# Designing a minibinder for an EthD domain-containing protein

The target is a bacterial EthD domain-containing protein, and the sequence shown may be one domain of it. The structures described here are computed rather than measured, and every effect on binding is a judgment drawn from how a predictive model rates the interface.

Target sequence: MVKAIYLIRRKSDLSTEDFHRYWRDVHGAIAARIPGLRRYVQCHAVTANGDQSEYDGAAEAWFDDMEAVRRAVASPEYAAARADEARFIDLDRTTLIFTEEVPILA

The site is largely helical. It runs from the target's Met66 to Arg87, continues through a loop bearing Leu91, Asp92 and Thr94, and reaches the strand residues Leu96 and Phe98. Several alanines lie along the helical stretch, among larger hydrophobic residues and arginines.

Starting binder, 89 residues: DEEDDEELAEMIVEAIRAMIQFLRENGPDEDAIILLVKKMVEAFLMVFLDDGDDREDYYELREEIFDELEEEFEDFPDLVEVLEEARRQ

Co-folded model of the target and the binder:
Amino acid sequence: MVKAIYLIRRKSDLSTEDFHRYWRDVHGAIAARIPGLRRYVQCHAVTANGDQSEYDGAAEAWFDDMEAVRRAVASPEYAAARADEARFIDLDRTTLIFTEEVPILA
Amino acid sequence: DEEDDEELAEMIVEAIRAMIQFLRENGPDEDAIILLVKKMVEAFLMVFLDDGDDREDYYELREEIFDELEEEFEDFPDLVEVLEEARRQ
């Protein structure tokens, strides 16, 4: 199973509250349509924004394998989710990685 | 192999085409479109190429994607310029 981790920062003109509300209530439904998602979790930062953290949150997404990831990335649903990012994410400050989980403590 | 690369390039071209059409209707500025196209192409290349592919394979696929995008939008000179700026970055 492959896990995508996508670190994001809010747009400078959004308050923290508006960013988290939009991400949860609007963007979440758009991103949830991406094909092959087995699980989708939004990790909203709980610490003070701005000065202590470069990021305001992370999206976590699970796929069966890299073939499922390739189908997802090439999908119109993924393109729609990326397009929606322009409404709330600082597009210059994102980091995306694909990982395999290695449980150390169950 | 080249057949798999061409098929994958066609898939991402269609996805980026749909994204550009959506963004034109919904209003982020040209700089946002350039950056999103760049990021979509980079994400695609990251997941489609493996450790066995070299830099030449990377740039060949990247050029193919942009060539197809520009062909799709050839009747829209403003979008062709956007795509050229994204290609340069």

The binder's first helix lies against the target's Ala74 and Ala83. Its second helix extends from the target's Leu91 loop, past Tyr78 and Arg82, to the patch around Val73 and Phe98. Each trial makes one or more substitutions in the running best and is compared with it.

## Trial 1: L23F and A32R

With L23F and A32R together, the binder is predicted to bind far worse. Beforehand, its Leu23 in the first helix rests on the target's Ala83, and its Ala32 in the second helix grazes the target's Leu91. The variant has no reliable bound model, so its contacts cannot be read. Both new side chains are larger and arginine adds a charge, making crowding a plausible cause, but either could be responsible. The starting design remains the running best.

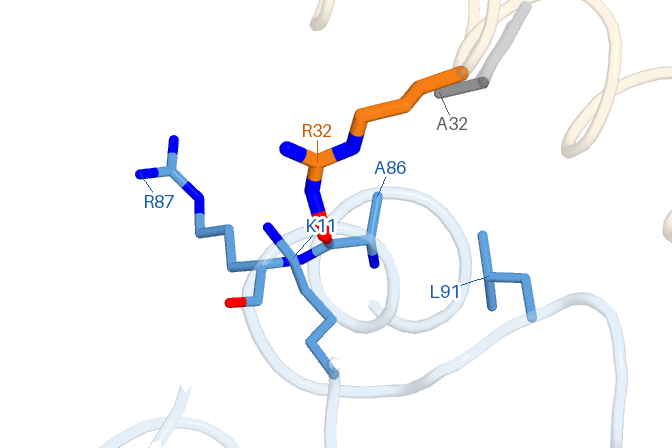
A32R near the target's Ala86, Arg87 and Leu91, with the old side chain in gray, the new one in orange and target residues in blue. Only one of the repeated predictions is pictured each time, with dashes for its possible hydrogen bonds; the text counts only contacts that most of the models share.

## Trial 2: L35I

L35I raises predicted affinity. In the binder's second helix, Ile35 lies against the target's Leu91 and Asp92, just as leucine does. Elsewhere, the binder's Ala15 gains contact with the target's Ala74, and the target's Ala79 exchanges the binder's Met40 for Met19. Isoleucine is the same size as leucine but branches closer to the backbone, which may seat the helices a little differently. This variant becomes the running best.

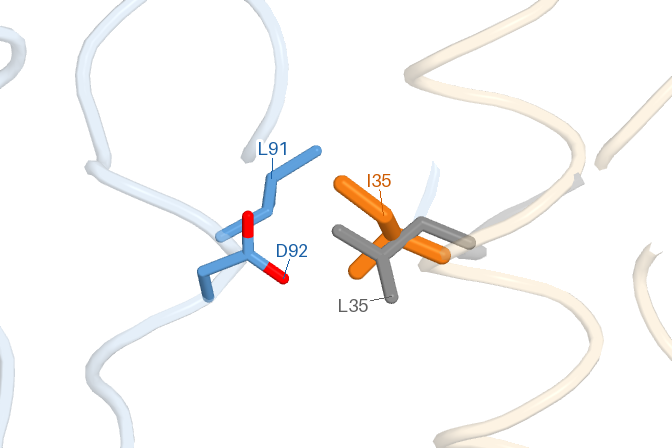
L35I beside the target's Leu91 and Asp92.

## Trial 3: M11L

The modelled interaction gets weaker with M11L. Met11, in the binder's first helix, presses against the target's Ala74, whereas leucine only brushes it. The binder's Leu36 also loses contact with the target's Arg82. Methionine's longer, unbranched chain probably spans a gap that leucine cannot fill. Met11 stays.

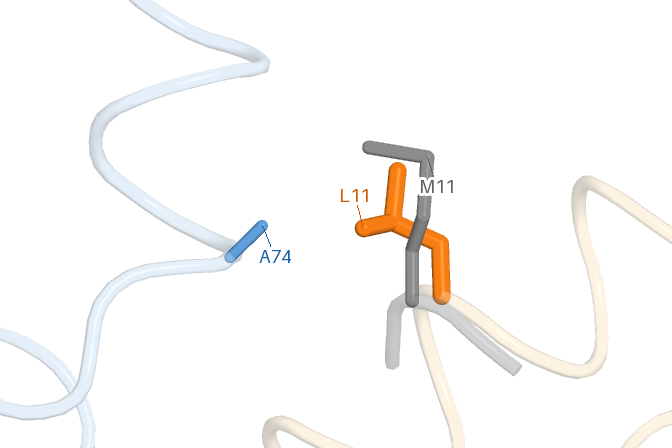
M11L next to the target's Ala74.

## Trial 4: N26W and V47I

N26W with V47I leaves predicted affinity about the same. In the binder's first helix, Asn26 hydrogen-bonds to the target's Arg87, and tryptophan packs against that arginine instead. In the second helix, Ile47 keeps valine's contacts with the target's Val69, Arg70 and Phe98, including a backbone hydrogen bond to Arg70, but trades Met66 for Val73.

The binder's Met46 also reaches the target's Leu96, while its Ala15 leaves the target's Ala74. These exchanges may balance out, and neither substitution is kept.

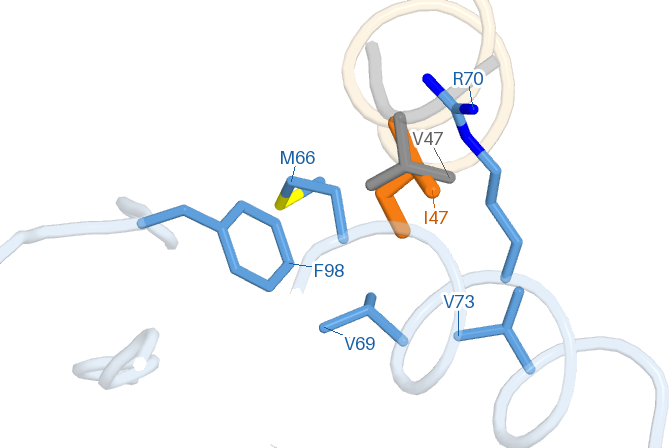
V47I among the target's Met66, Val69, Arg70, Val73 and Phe98.

## Trial 5: I35V and F48L

Combining I35V and F48L makes computed binding go down sharply. Both shrink side chains in the binder's second helix. Val35 still touches the target's Leu91 but lets go of Asp92, and Leu48 hardly reaches the target's Arg70, against which phenylalanine lies closely. The binder's Met40 regains the target's Ala79.

An aromatic ring offers a broad face to an arginine side chain, so thinner packing at either position could explain the drop. The running best keeps Ile35 and Phe48.

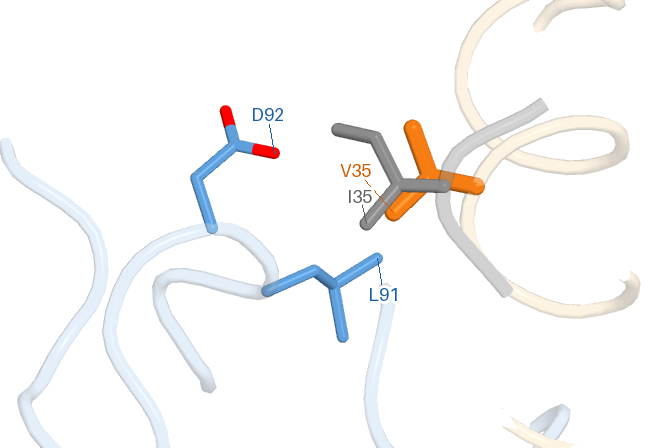
I35V beside the target's Leu91 and Asp92.

## Trial 6: M19V

Predicted affinity falls steeply with M19V. From the binder's first helix, Met19 spreads across the target's Ala79, Arg82 and Ala83, while valine reaches only Ala79. A long, flexible side chain seems suited to covering the alanine methyl groups and the nonpolar stem of the arginine at once. The substitution is dropped.

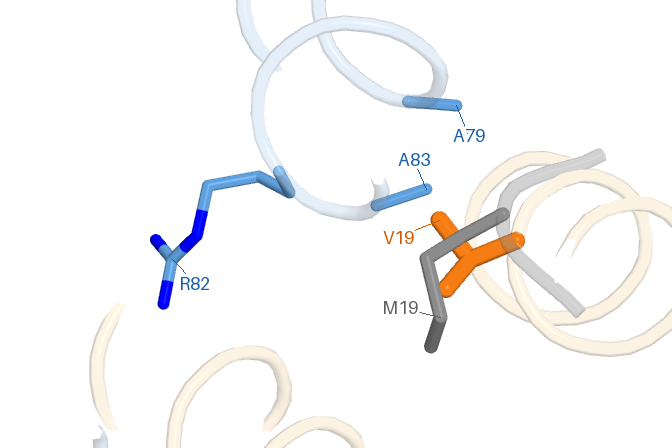
M19V facing the target's Ala79, Arg82 and Ala83.

## Trial 7: L23A and E68A

The binder carrying L23A and E68A is predicted to bind better. Ala23 only skims the target's Ala83, where leucine makes full contact. Position 68, in the binder's third helix, has no lasting target contact as either residue. The binder's Pro28 now meets the target's Ala86, while its Ala15 and Leu36 lose the target's Ala74 and Arg82, respectively.

Less bulk at position 23 may let the neighboring loop approach, a reading consistent with the poor result of the variant containing Phe23. An indirect effect of E68A is also possible. Both substitutions enter the running best.

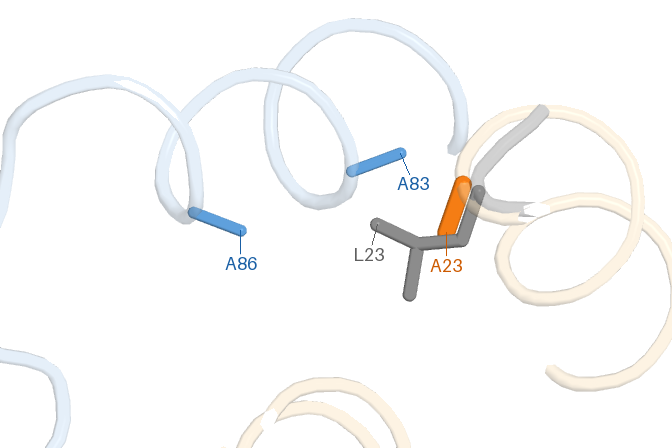
L23A near the target's Ala83 and Ala86.

## Trial 8: F22I and P28I

Computed binding goes up with F22I and P28I. In the running best, the binder's Phe22 covers the target's Ala79 and Ala80, and isoleucine adds Ala83. In the loop after the binder's first helix, Ile28 keeps proline's contact with the target's Ala86 and extends to Arg87.

Branched aliphatic side chains may fit this alanine-rich surface well, and replacing proline also frees the loop's backbone. The gain cannot be assigned to either substitution alone, and both are carried forward.

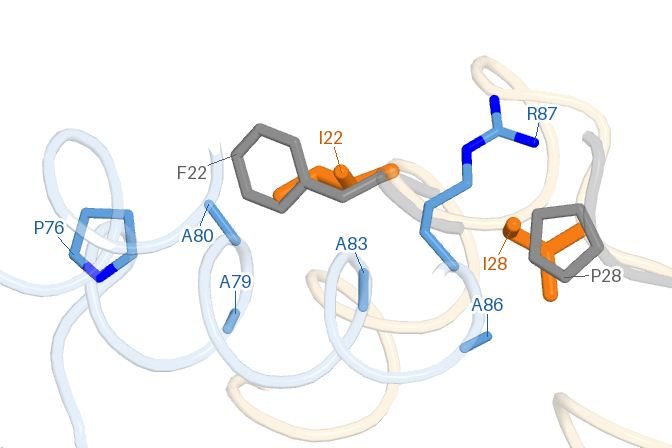
F22I and P28I along the target's Ala79, Ala80, Ala83, Ala86 and Arg87.

## Trial 9: L36I

L36I makes no appreciable difference to predicted affinity. Leu36, in the binder's second helix, sits against the target's Leu91, and isoleucine touches Arg82 as well. An added contact need not improve an interface, and these two isomers appear to serve about equally here. The running best retains leucine.

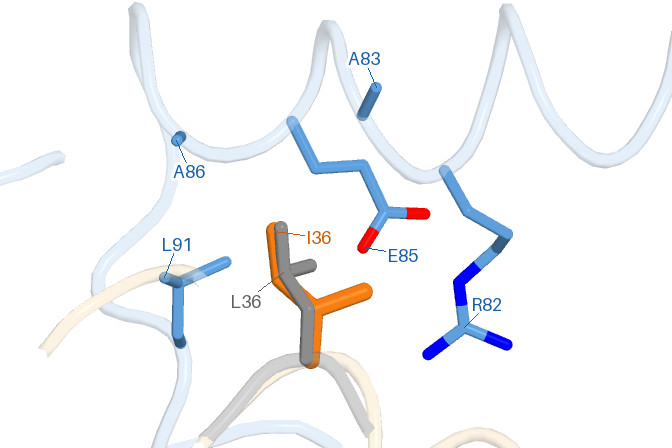
L36I near the target's Arg82 and Leu91.

## Trial 10: M19Y

With M19Y, the modelled interaction gets much weaker. The binder's Tyr19 touches the same target residues as methionine: Ala79, Arg82 and Ala83. The losses appear elsewhere, as the binder's Ile22 leaves the target's Ala79 and Ala83, and its Ile35 leaves the target's Asp92.

The rigid ring may prop the surfaces apart. Taken with M19V, this suggests that position 19 needs both reach and flexibility, and methionine stays.

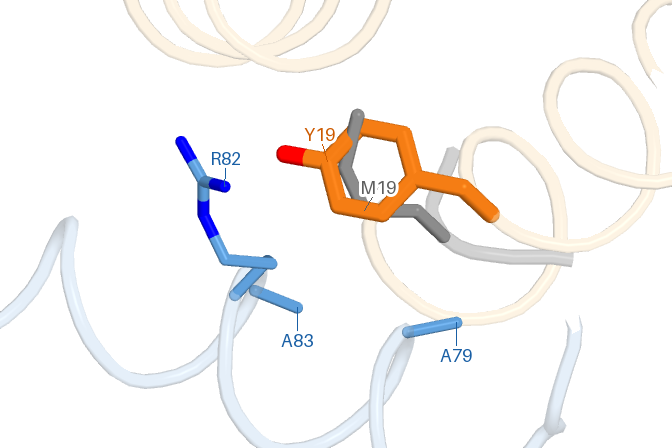
M19Y facing the target's Ala79, Arg82 and Ala83.

## Trial 11: R62K

Computed binding is essentially unchanged by R62K. Neither arginine nor lysine at this position in the binder's third helix makes sustained contact with the target. The substitution also preserves the positive charge, which probably leaves little to change at the interface. It is not adopted.

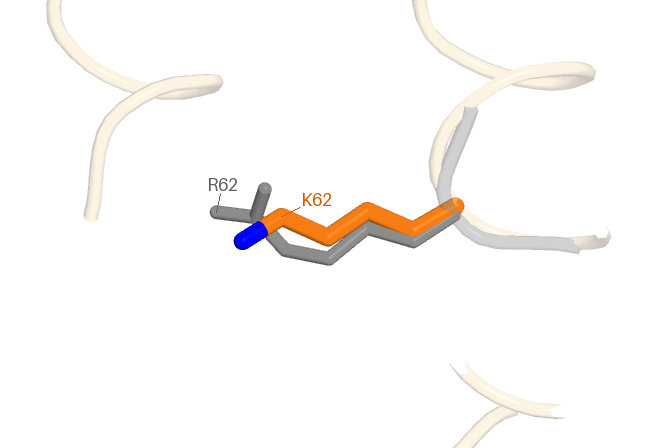
R62K, with no target residue close enough to be drawn.

## Trial 12: L36P and K39H

Predicted affinity is lower for L36P with K39H. The binder's Pro36 still touches the target's Leu91. Lys39, which in the running best lies against the target's Asp92, gives way to a histidine that contacts Leu91 instead.

Other contacts shift too. The binder's Ile28 and Ile33 gain the target's Ala83 and its Met40 gains Ala79, while its Met11, Ile22 and Ile28 lose the target's Ala74, Ala83 and Ala86, respectively. Proline may distort the second helix, and histidine removes most of the positive charge beside an aspartate. Either could contribute, and both are discarded.

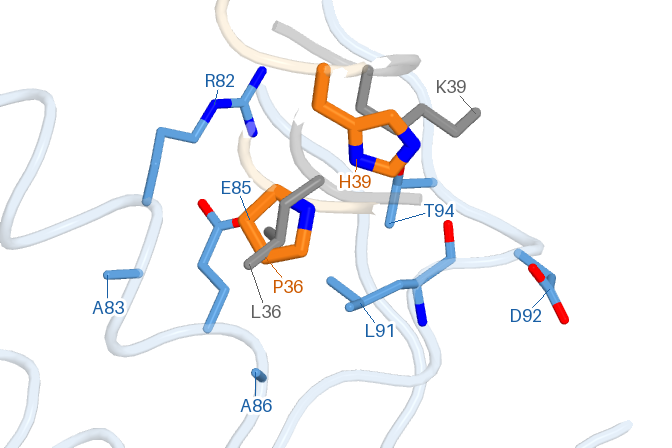
L36P and K39H near the target's Arg82, Leu91, Asp92 and Thr94.

## Trial 13: L36I and E64D

Pairing L36I with E64D gives about the same predicted affinity as the running best. The binder's Ile36 again adds the target's Arg82 to its contact with Leu91. E64D shortens an acidic side chain in the binder's third helix, and neither version engages the target consistently. The result matches L36I alone, and the running best stands.

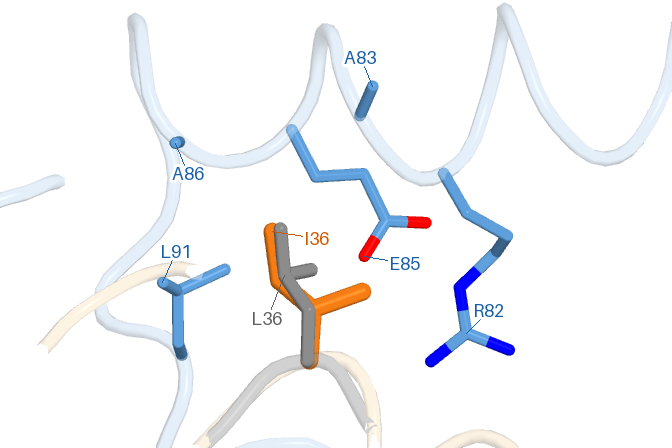
L36I near the target's Arg82, Ala86 and Leu91.

## Trial 14: E30S and L36I

This pair, E30S and L36I, is predicted to bind worse. Position 30, in the binder's second helix, holds no stable target contact before or after, and Ile36 touches the target's Arg82 and Leu91. The binder's Ala15 gains the target's Ala74, but its Met19, Ile22 and Ile35 lose the target's Arg82, Ala79 and Asp92, respectively.

Since L36I alone is neutral, the decline points to E30S, by itself or in combination. Direct contacts do not explain how it acts. Neither substitution is kept.

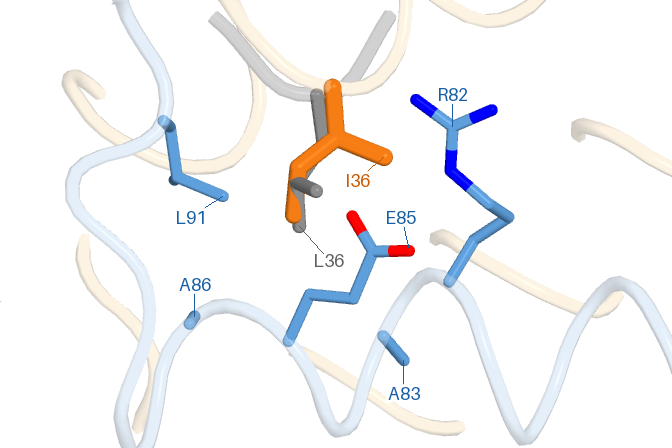
L36I with the target's Arg82, Ala83 and Leu91 nearby.

## Trial 15: D1S

Under D1S, the modelled interaction holds roughly level. The binder's N-terminal residue has no persistent contact with the target as aspartate or serine, so its charge probably matters little to the interface. The running best is unchanged.

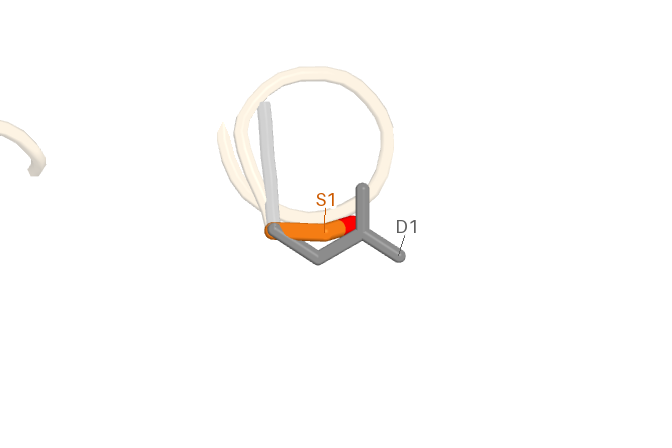
D1S, with no target residue near enough to appear.

## Trial 16: D1S and L36I

Together, D1S and L36I leave computed binding about where it is. The binder's Ser1 remains uninvolved, and its Ile36 touches the target's Arg82 and Leu91. A salt bridge appears between the binder's Lys38 and the target's Asp92, but brings no clear predicted benefit, perhaps because water competes for both charges. The pair is set aside.

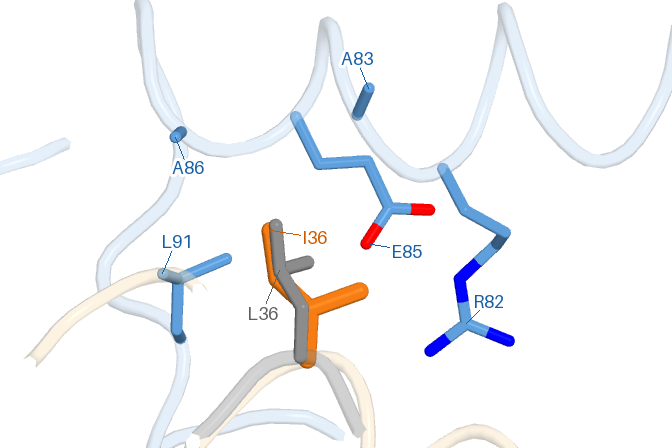
L36I in the vicinity of the target's Arg82, Glu85 and Leu91.

## Trial 17: I22V and D50Q

Predicted affinity scarcely moves with I22V and D50Q. The binder's Val22 keeps the target's Ala83 but gives up Ala79 and Ala80. In a binder loop, Gln50 lightly touches the target's Arg70, with which aspartate has no regular contact. Position 22 may tolerate a smaller branched residue, or the two effects may offset each other. Ile22 and Asp50 stay.

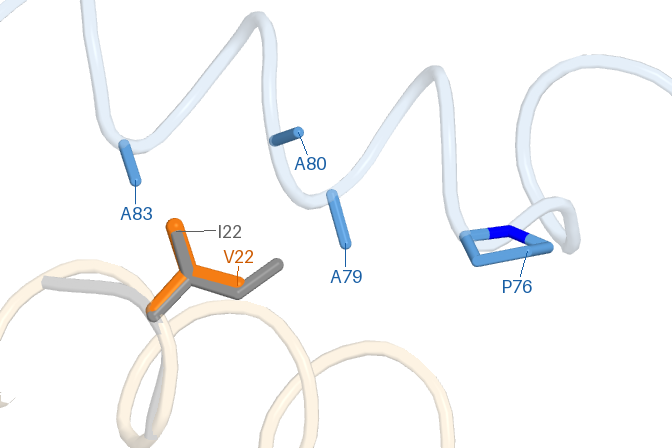
I22V opposite the target's Ala79, Ala80 and Ala83.

## Trial 18: A32S and L36I

A32S with L36I is predicted to bind about as well as the running best. Like alanine, the binder's Ser32 makes only glancing contact with the target's Ala86 and Leu91, and Ile36 once more adds the target's Arg82. A small hydroxyl group appears to be tolerated at this edge of the interface. Neither substitution is carried forward.

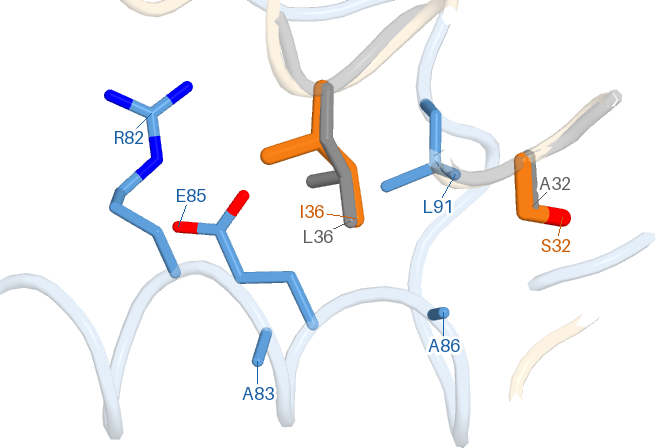
A32S and L36I near the target's Arg82, Ala86 and Leu91.

## The final design

The best design overall comes from trial 8 and carries F22I, L23A, P28I, L35I and E68A. It is predicted to bind far better than the starting design, and its interface is modelled with confidence.

Final sequence: DEEDDEELAEMIVEAIRAMIQIARENGIDEDAIIILVKKMVEAFLMVFLDDGDDREDYYELREEIFDALEEEFEDFPDLVEVLEEARRQ

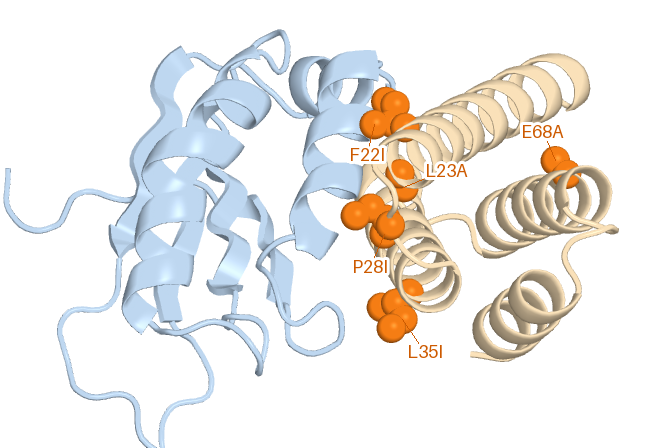
The whole final complex, with the target in pale blue, the binder in pale orange and side chains that differ from the start as orange spheres.

## What this target wants from a binder

The predictions favor close, mostly aliphatic packing along the target's alanine-rich helical surface. Binder positions 11 and 19 do best with methionine, reaching the target's Ala74 and its Ala79, Arg82 and Ala83 patch, respectively. Isoleucines at 22 and 28 with a small residue at 23 suit the target's Ala79 to Arg87 stretch, although each is introduced alongside another substitution. The binder's Asn26 adds a backbone hydrogen bond with the target's Arg87.

Against the target's Leu91 and Asp92, the predictions favor isoleucine at binder position 35 and accept leucine or isoleucine at 36, with Lys39 alongside. Further along, the binder's Met40 covers the target's Tyr78 and Arg82, while its Phe44, Met46, Val47 and Phe48 form a hydrophobic face against the target's patch around Arg70, Val73 and Phe98.

The clearest things to avoid are leucine at binder position 11 and a short or bulky aromatic side chain at 19. Paired substitutions also caution against added bulk at 23 and 32, smaller side chains at 35 and 48, proline at 36 with histidine at 39, and serine in place of Glu30. The substitutions tried at binder positions 1, 62 and 64, which lack lasting target contacts, offer no predicted gain.